Scientist: How does a binder cover exposed hydrophobic side chains without stranding the charged groups beside them? That is the problem at this mostly helical site on a Brochothrix transcriptional antiterminator.

The target is: MILPIDAQMIIDESEDRERTAEVVAHTLALMSVQAIVPTEIQVVVLTNHLNEMVKRARLSEKMMTIDPSMFSDVSSESLALATEVVQMIGNLPEDELYLLSIHFETAKYN

The starting nanobody is: EVQLVESGGGLVQPGGSLRLSCAASGFPIILLEMSWVRQAPGKGLEWIGRISYYGSITYNPSLKSLVTISRDNSKNTLYLQMNSLRAEDTATYYCATDYNGSPDFDDANYWGQGTTVTVSS

This is the structural model for those sequences.
């Protein structure tokens, strides 16, 4: 697995370098199993989001405010993938899955 | 493949208003950190404001009373409403995205080509 340079830079500069690398690798593997092939830019944006999630989990920090009804059109596959990643990271509110799922939904249509 | 195209610039009289648009393609803006930035002739870049991917907006305090940032996720478009324009607001206005979390807005990975606003009587 070869990450785009900008995604690798995000991981290398992370306060949670090892954990973020693990989560990114796992997330990309899950996407591959579902035949979801993200573009390089999609990987970079996803990597940044995952790094921030790992940080929020470590610090038990304030969660972003999400209205779940705004995501009713996201496919069940994308929501399930996002849920699995949120659970892998741990110590995050379930609400984290909603914006994360947009990464997977967008990449499905590449 | 991310493309940002600004529009809505032009000649406007002092005291006037203008709404600039930044149409994004190739990526959904709901997932992006985006900024409006301007550059007056002969001057450096001036940050106007930033919208986070979850919708929080932060403004340059010196411009806060003059500008409003908004977005329409269904049109994948970011907006800058400017009011009570003055000659000193003459500049090229850019939208930009910094998808890697850099605090330095002039290191943004994607920039539009800019739209020029001229405030003159």

Colleague: Everything said here about structure and binding is predicted by computation, not measured. Numbering runs sequentially along each chain, with no antibody scheme. Every swap is in the binder, and each variant is compared with the template, the best design so far.

Scientist: What about leucine in place of Gly101 and arginine in place of Tyr110, both in CDR3?

Colleague: Gly101 grazes target Asn48, and Tyr110 rests on target Ile41. The pair is computed to be neutral, so the template stays. Neither new residue holds a steady contact, but binder Tyr99 now meets target Asn48, perhaps offsetting the loss.

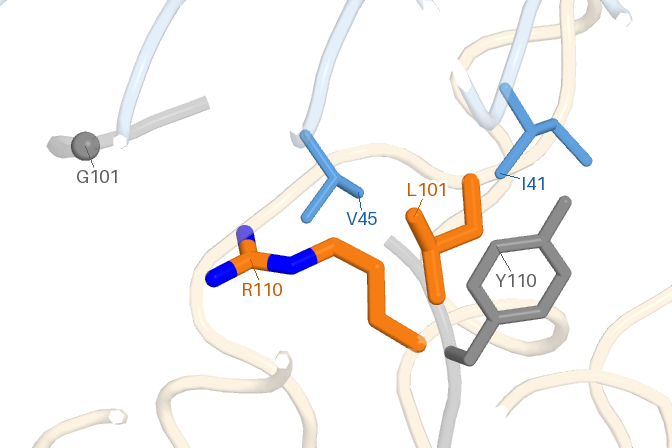
Leu101 and Arg110 (orange) replace glycine and tyrosine (gray) near target Ile41 and Val45 (blue), with the old binder laid onto the new pose. Only one of the repeated predictions is pictured each time, with dashes for its possible hydrogen bonds; the text counts only contacts that most of the models share.

Scientist: And glycine in place of Pro28, in CDR1?

Colleague: The proline only brushes target Thr106. The swap is computed to be unfavorable, and no reliable bound arrangement emerges. Proline restricts the backbone while glycine frees it, so the loop may lose a useful shape.

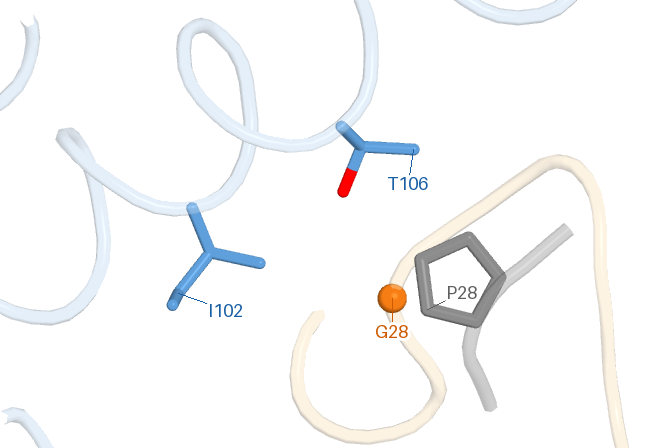
Glycine in place of Pro28, near target Ile102 and Thr106.

Scientist: Next door, what does arginine in place of Phe27 do?

Colleague: Phe27 lies against target Ile41, Gln42 and Val45. Arginine is computed to be strongly unfavorable, leaving the binder's placement uncertain. A charged group probably suits this largely hydrophobic patch poorly.

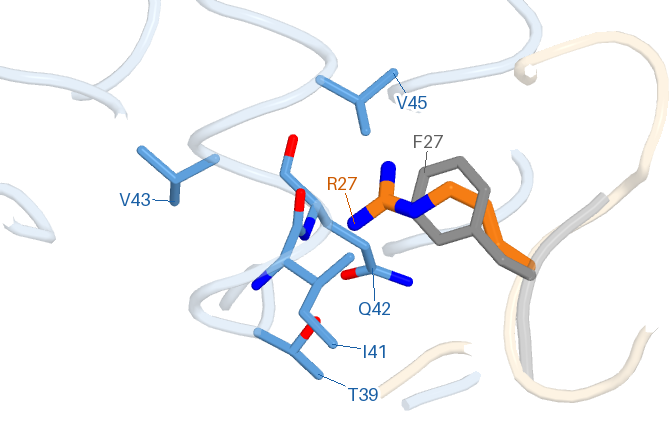
Arginine in place of Phe27, overlaid on the earlier pose near target Ile41, Gln42 and Val45.

Scientist: What about threonine in place of Pro28?

Colleague: Giving up the proline, with its light touch on target Thr106, is again computed to be unfavorable. There is no dependable pose. Threonine has more bulk than glycine but also lacks the ring, which fits a role for backbone restraint.

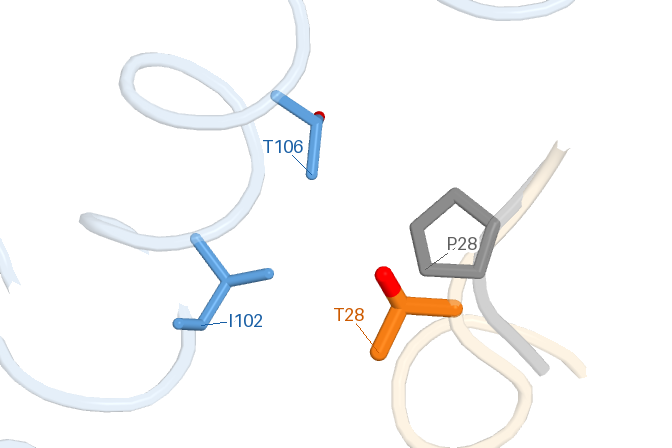
Threonine in place of Pro28, beside target Ile102 and Thr106.

Scientist: Suppose we put serine in place of Leu31 and phenylalanine in place of Asn100?

Colleague: Leu31 in CDR1 contacts target Ile102 and His103, while Asn100 in CDR3 meets target Ile10. Together the swaps are computed to be very unfavorable, with no clear binding mode. Losing leucine's hydrophobic surface could matter, but so could the added ring.

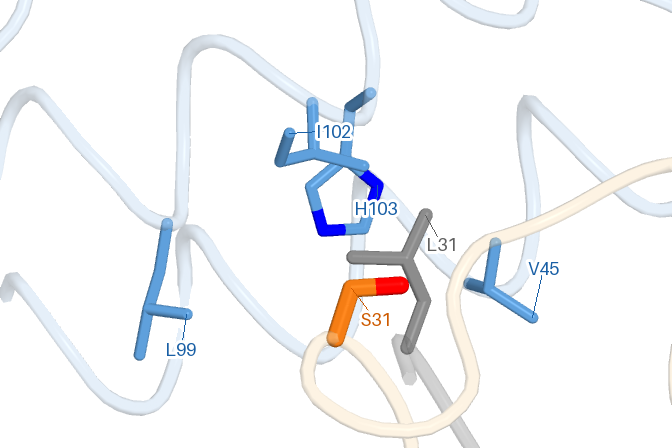
Serine in place of Leu31, near target Leu99, Ile102 and His103.

Scientist: How about arginine in place of Tyr53, with tyrosine in place of Asn109?

Colleague: Tyr53 in CDR2 leans on target Leu99, and Asn109 in CDR3 hydrogen-bonds to target Asp6. This variant is computed to be favorable and becomes the template. Arg53 lies against target His49 and forms a salt bridge with target Glu52, whereas Tyr109 has no lasting partner. Binder Tyr54 gains a hydrogen bond to His49, though binder Glu33 now sits near the like-charged Glu52. The salt bridge plausibly helps, but this pair alone cannot assign credit.

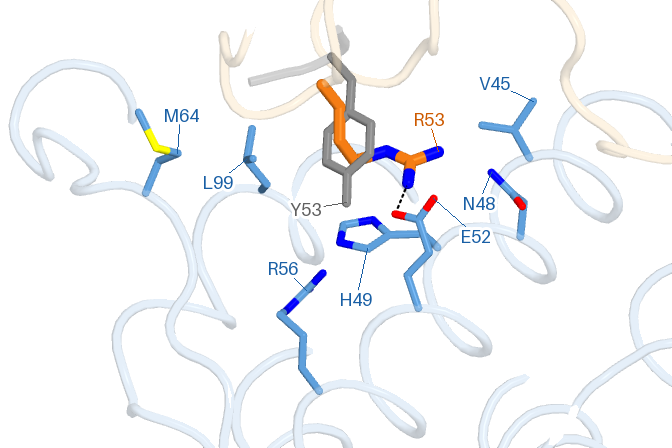
Arginine in place of Tyr53, near target His49, Glu52 and Leu99.

Scientist: And tryptophan in place of Leu32, plus aspartate in place of Ala108?

Colleague: Leu32 in CDR1 touches target Val45, and Ala108 in CDR3 has no regular contact. The combination is computed to be highly unfavorable, and its pose is unresolved. Crowding by tryptophan or the new charge could be responsible.

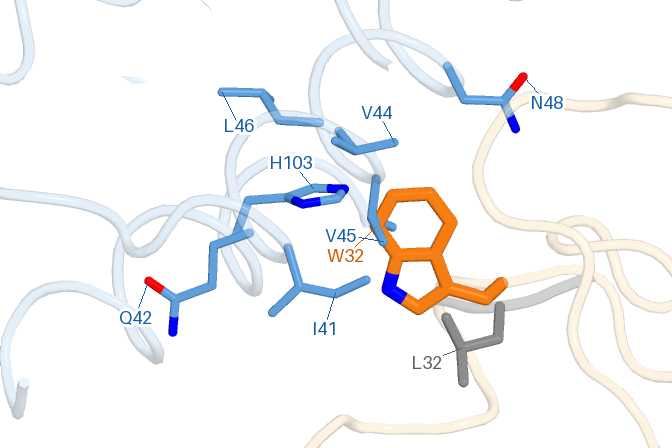
Tryptophan in place of Leu32, overlaid on the earlier pose near target Val44, Val45 and Asn48.

Scientist: What happens with phenylalanine in place of Tyr110?

Colleague: Tyr110 still rests on target Ile41. Removing just its hydroxyl is computed to be strongly unfavorable, with no trustworthy pose. The Ile41 contact doesn't explain this, especially as arginine is tolerated in the earlier paired swap.

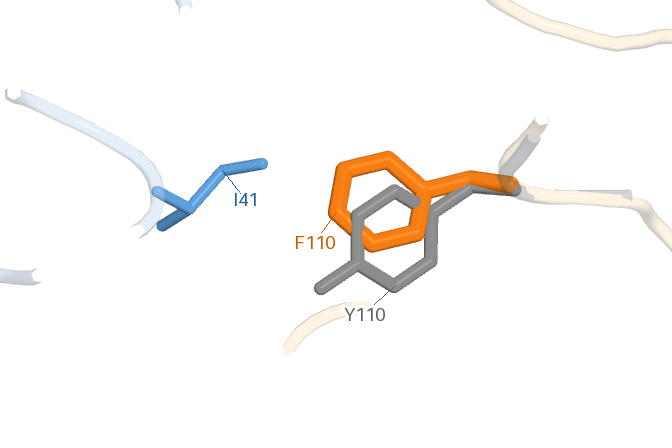
Phenylalanine in place of Tyr110, overlaid on the earlier pose beside target Ile41.

Scientist: What of phenylalanine in place of Pro28 and serine in place of Asn100?

Colleague: In this template Pro28 sits against target Thr106, and Asn100 against target Ile10. The result is computed to be very unfavorable. Phe28 keeps the Thr106 contact and Ser100 skims target Asn48, but binder Phe27 loses target Ile41 and Gln42, and binder Tyr99 also loses Ile41. The loops may shift, through either swap or both.

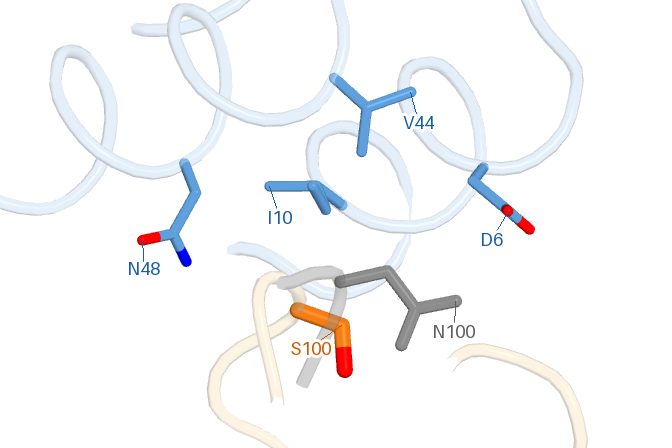
Serine in place of Asn100, near target Ile10 and Asn48.

Scientist: What if tyrosine goes back in place of Arg53?

Colleague: Arg53 engages target His49 and Glu52. Reverting it is computed to be unfavorable. Tyrosine touches both residues but cannot form the salt bridge. Since binder Tyr109 stays, this isolates a benefit from arginine, probably its charge.

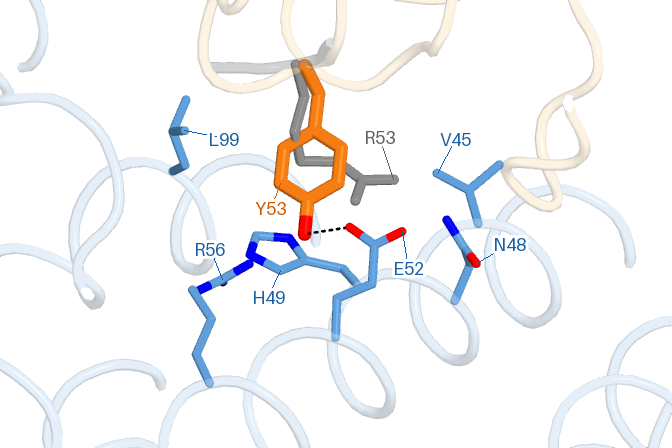
Tyrosine in place of Arg53, beside target His49 and Glu52.

Scientist: And asparagine in place of Asp98, in CDR3?

Colleague: Asp98 makes no persistent target contact. The swap is computed to be favorable and is carried forward. Asn98 has no steady partner on the target either, but binder Glu33 no longer sits close to target Glu52. Removing a negative charge may act indirectly, through electrostatics or loop shape.

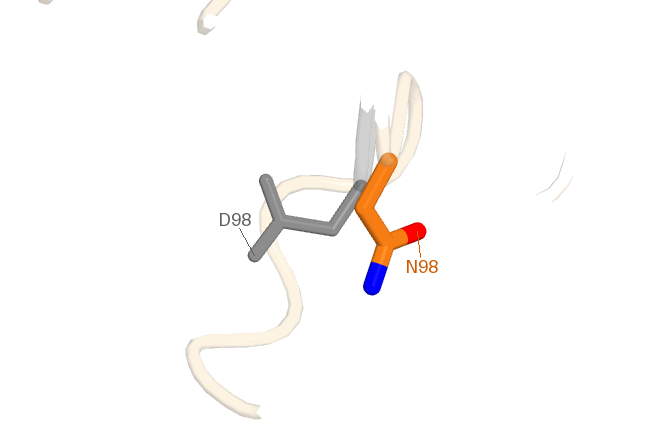
Asparagine in place of Asp98, with no target residue close enough to draw.

Scientist: How does tryptophan in place of Tyr110 fare?

Colleague: Enlarging the ring that meets target Ile41 is computed to be strongly unfavorable, and no convincing pose results. Aromatic character alone seems insufficient here, though the contacts don't show why.

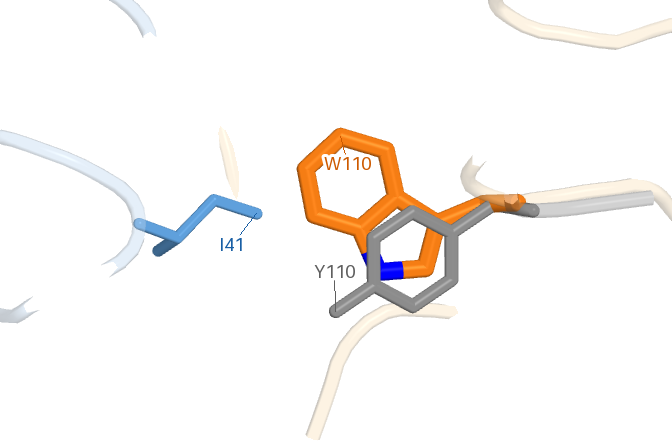
Tryptophan in place of Tyr110, overlaid on the earlier pose near target Ile41.

Scientist: And glutamine in place of Arg53?

Colleague: Arginine contacts target His49 and pairs with target Glu52. Glutamine is computed to be unfavorable. It hydrogen-bonds to Glu52 but loses His49, and a neutral amide probably cannot replace the charge pairing.

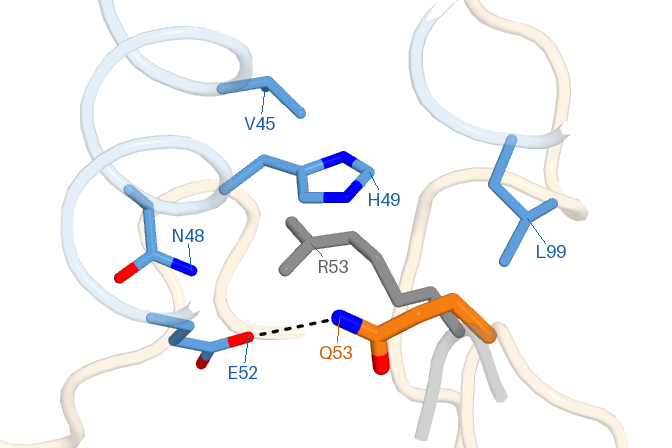
Glutamine in place of Arg53, near target His49 and Glu52.

Scientist: What about tyrosine in place of Glu33, in CDR1?

Colleague: Glu33 has no stable target contact at this stage. Computed to be favorable, the swap enters the template. Tyr33 lies against target Glu52 and hydrogen-bonds to it. Binder Leu31 and Arg53 both reach target Leu99, and Arg53 hydrogen-bonds to target Asn48, although binder Tyr54 loses its bond to target His49. A hydrogen-bond donor likely suits Glu52 better than another acid does.

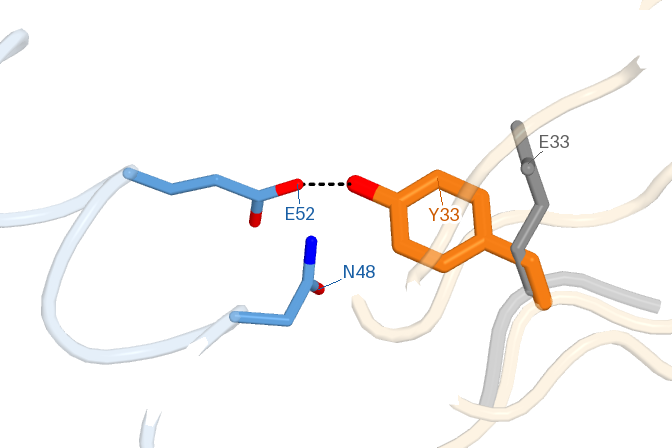
Tyrosine in place of Glu33, beside target Asn48 and Glu52.

Scientist: Suppose we put tryptophan in place of Ser56 and histidine in place of Asn100?

Colleague: Ser56 in CDR2 grazes target Met64, and Asn100 now just brushes target Asn48. The pair is computed to be neutral and is not kept. Trp56 covers target Met63 and Met64, while His100 stays at the fringe of Asn48. Extra contact at this target loop apparently need not improve predicted binding.

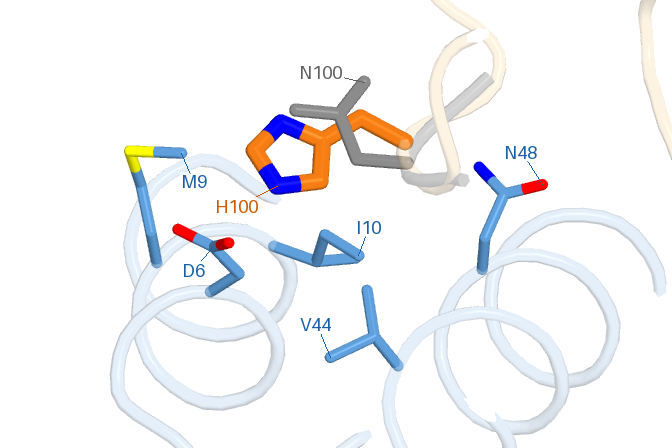
Histidine in place of Asn100, near target Asp6, Ile10 and Asn48.

Scientist: And methionine in place of Phe27?

Colleague: The ring spans target Ile41, Gln42 and Val45. Methionine is computed to make little difference, so phenylalanine stays. Met27 reaches the same residues, though binder Tyr99 stops resting against target Asp6. Alongside the arginine result, this suggests that the patch needs hydrophobic bulk, aromatic or not.

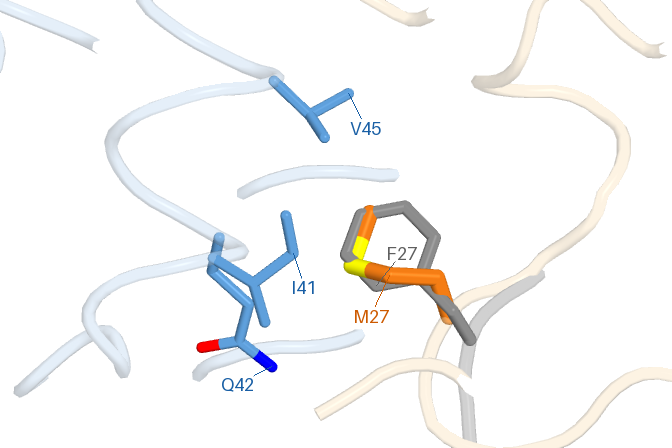
Methionine in place of Phe27, beside target Ile41, Gln42 and Val45.

Scientist: What does leucine in place of Ser56 do?

Colleague: Serine makes only glancing contact with target Met64. The effect is computed to be neutral, leaving the template unchanged. Leucine finds no steady partner, and binder Tyr99 again loses its packing against target Asp6. This position seems fairly tolerant.

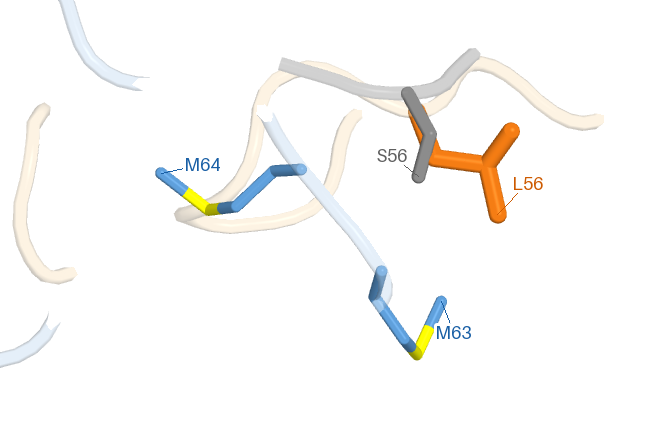
Leucine in place of Ser56, near target Met63 and Met64.

Scientist: And serine in place of both Pro28 and Arg53?

Colleague: Pro28 now lies against target Ile102 and Thr106, while Arg53 engages target Asn48, His49, Glu52 and Leu99. The double swap is computed to be strongly unfavorable, with no reliable pose. Losing loop restraint and losing the salt bridge may both contribute, but their shares cannot be separated.

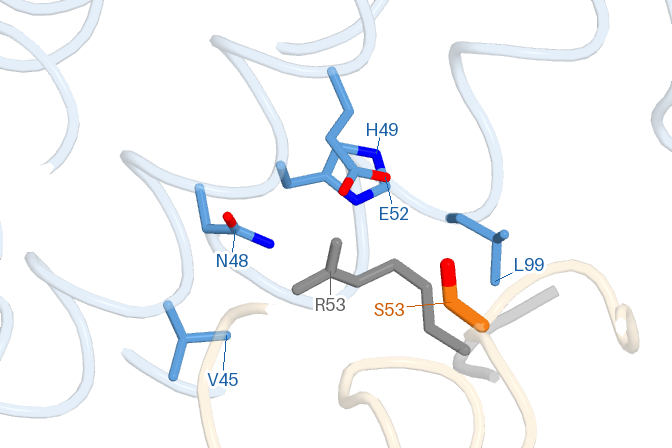
Serine in place of Arg53, near target Asn48, His49, Glu52 and Leu99.

Scientist: Which design ranks best overall?

Colleague: The template carrying Tyr33, Arg53, Asn98 and Tyr109, which is computed to be far more favorable than the start and has a confidently predicted interface.

Its sequence is: EVQLVESGGGLVQPGGSLRLSCAASGFPIILLYMSWVRQAPGKGLEWIGRISRYGSITYNPSLKSLVTISRDNSKNTLYLQMNSLRAEDTATYYCATNYNGSPDFDDAYYWGQGTTVTVSS

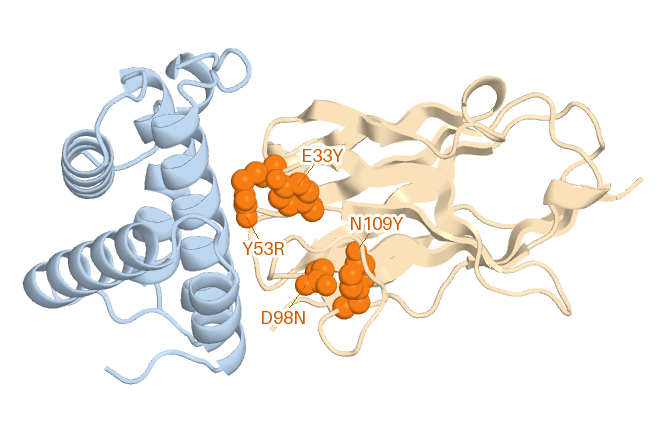
The whole final complex, with the target pale blue, the binder pale orange and side chains that differ from the start as orange spheres.

Scientist: So what does this target want from a binder?

Colleague: The predictions favor a hydrophobic CDR1. Binder Phe27 and Leu32 cover the patch around target Val45, with methionine also tolerated at 27. Binder Ile30 and Leu31 cover target Phe71, Leu99, Ile102 and His103, and Pro28 probably holds the loop's shape.

Around target Glu52, they favor a positive charge and hydrogen-bond donors, supplied by binder Arg53, Tyr33 and Tyr54. In CDR3 they prefer neutral asparagine to aspartate at 98, while binder Tyr99 spans target Asp6, Ile41 and Val44, and binder Tyr110 rests on Ile41.

They argue against arginine at binder position 27, an acid at 33, uncharged residues at 53, other aromatic rings at 110, and replacing Pro28. Added bulk at 56 shows no predicted gain.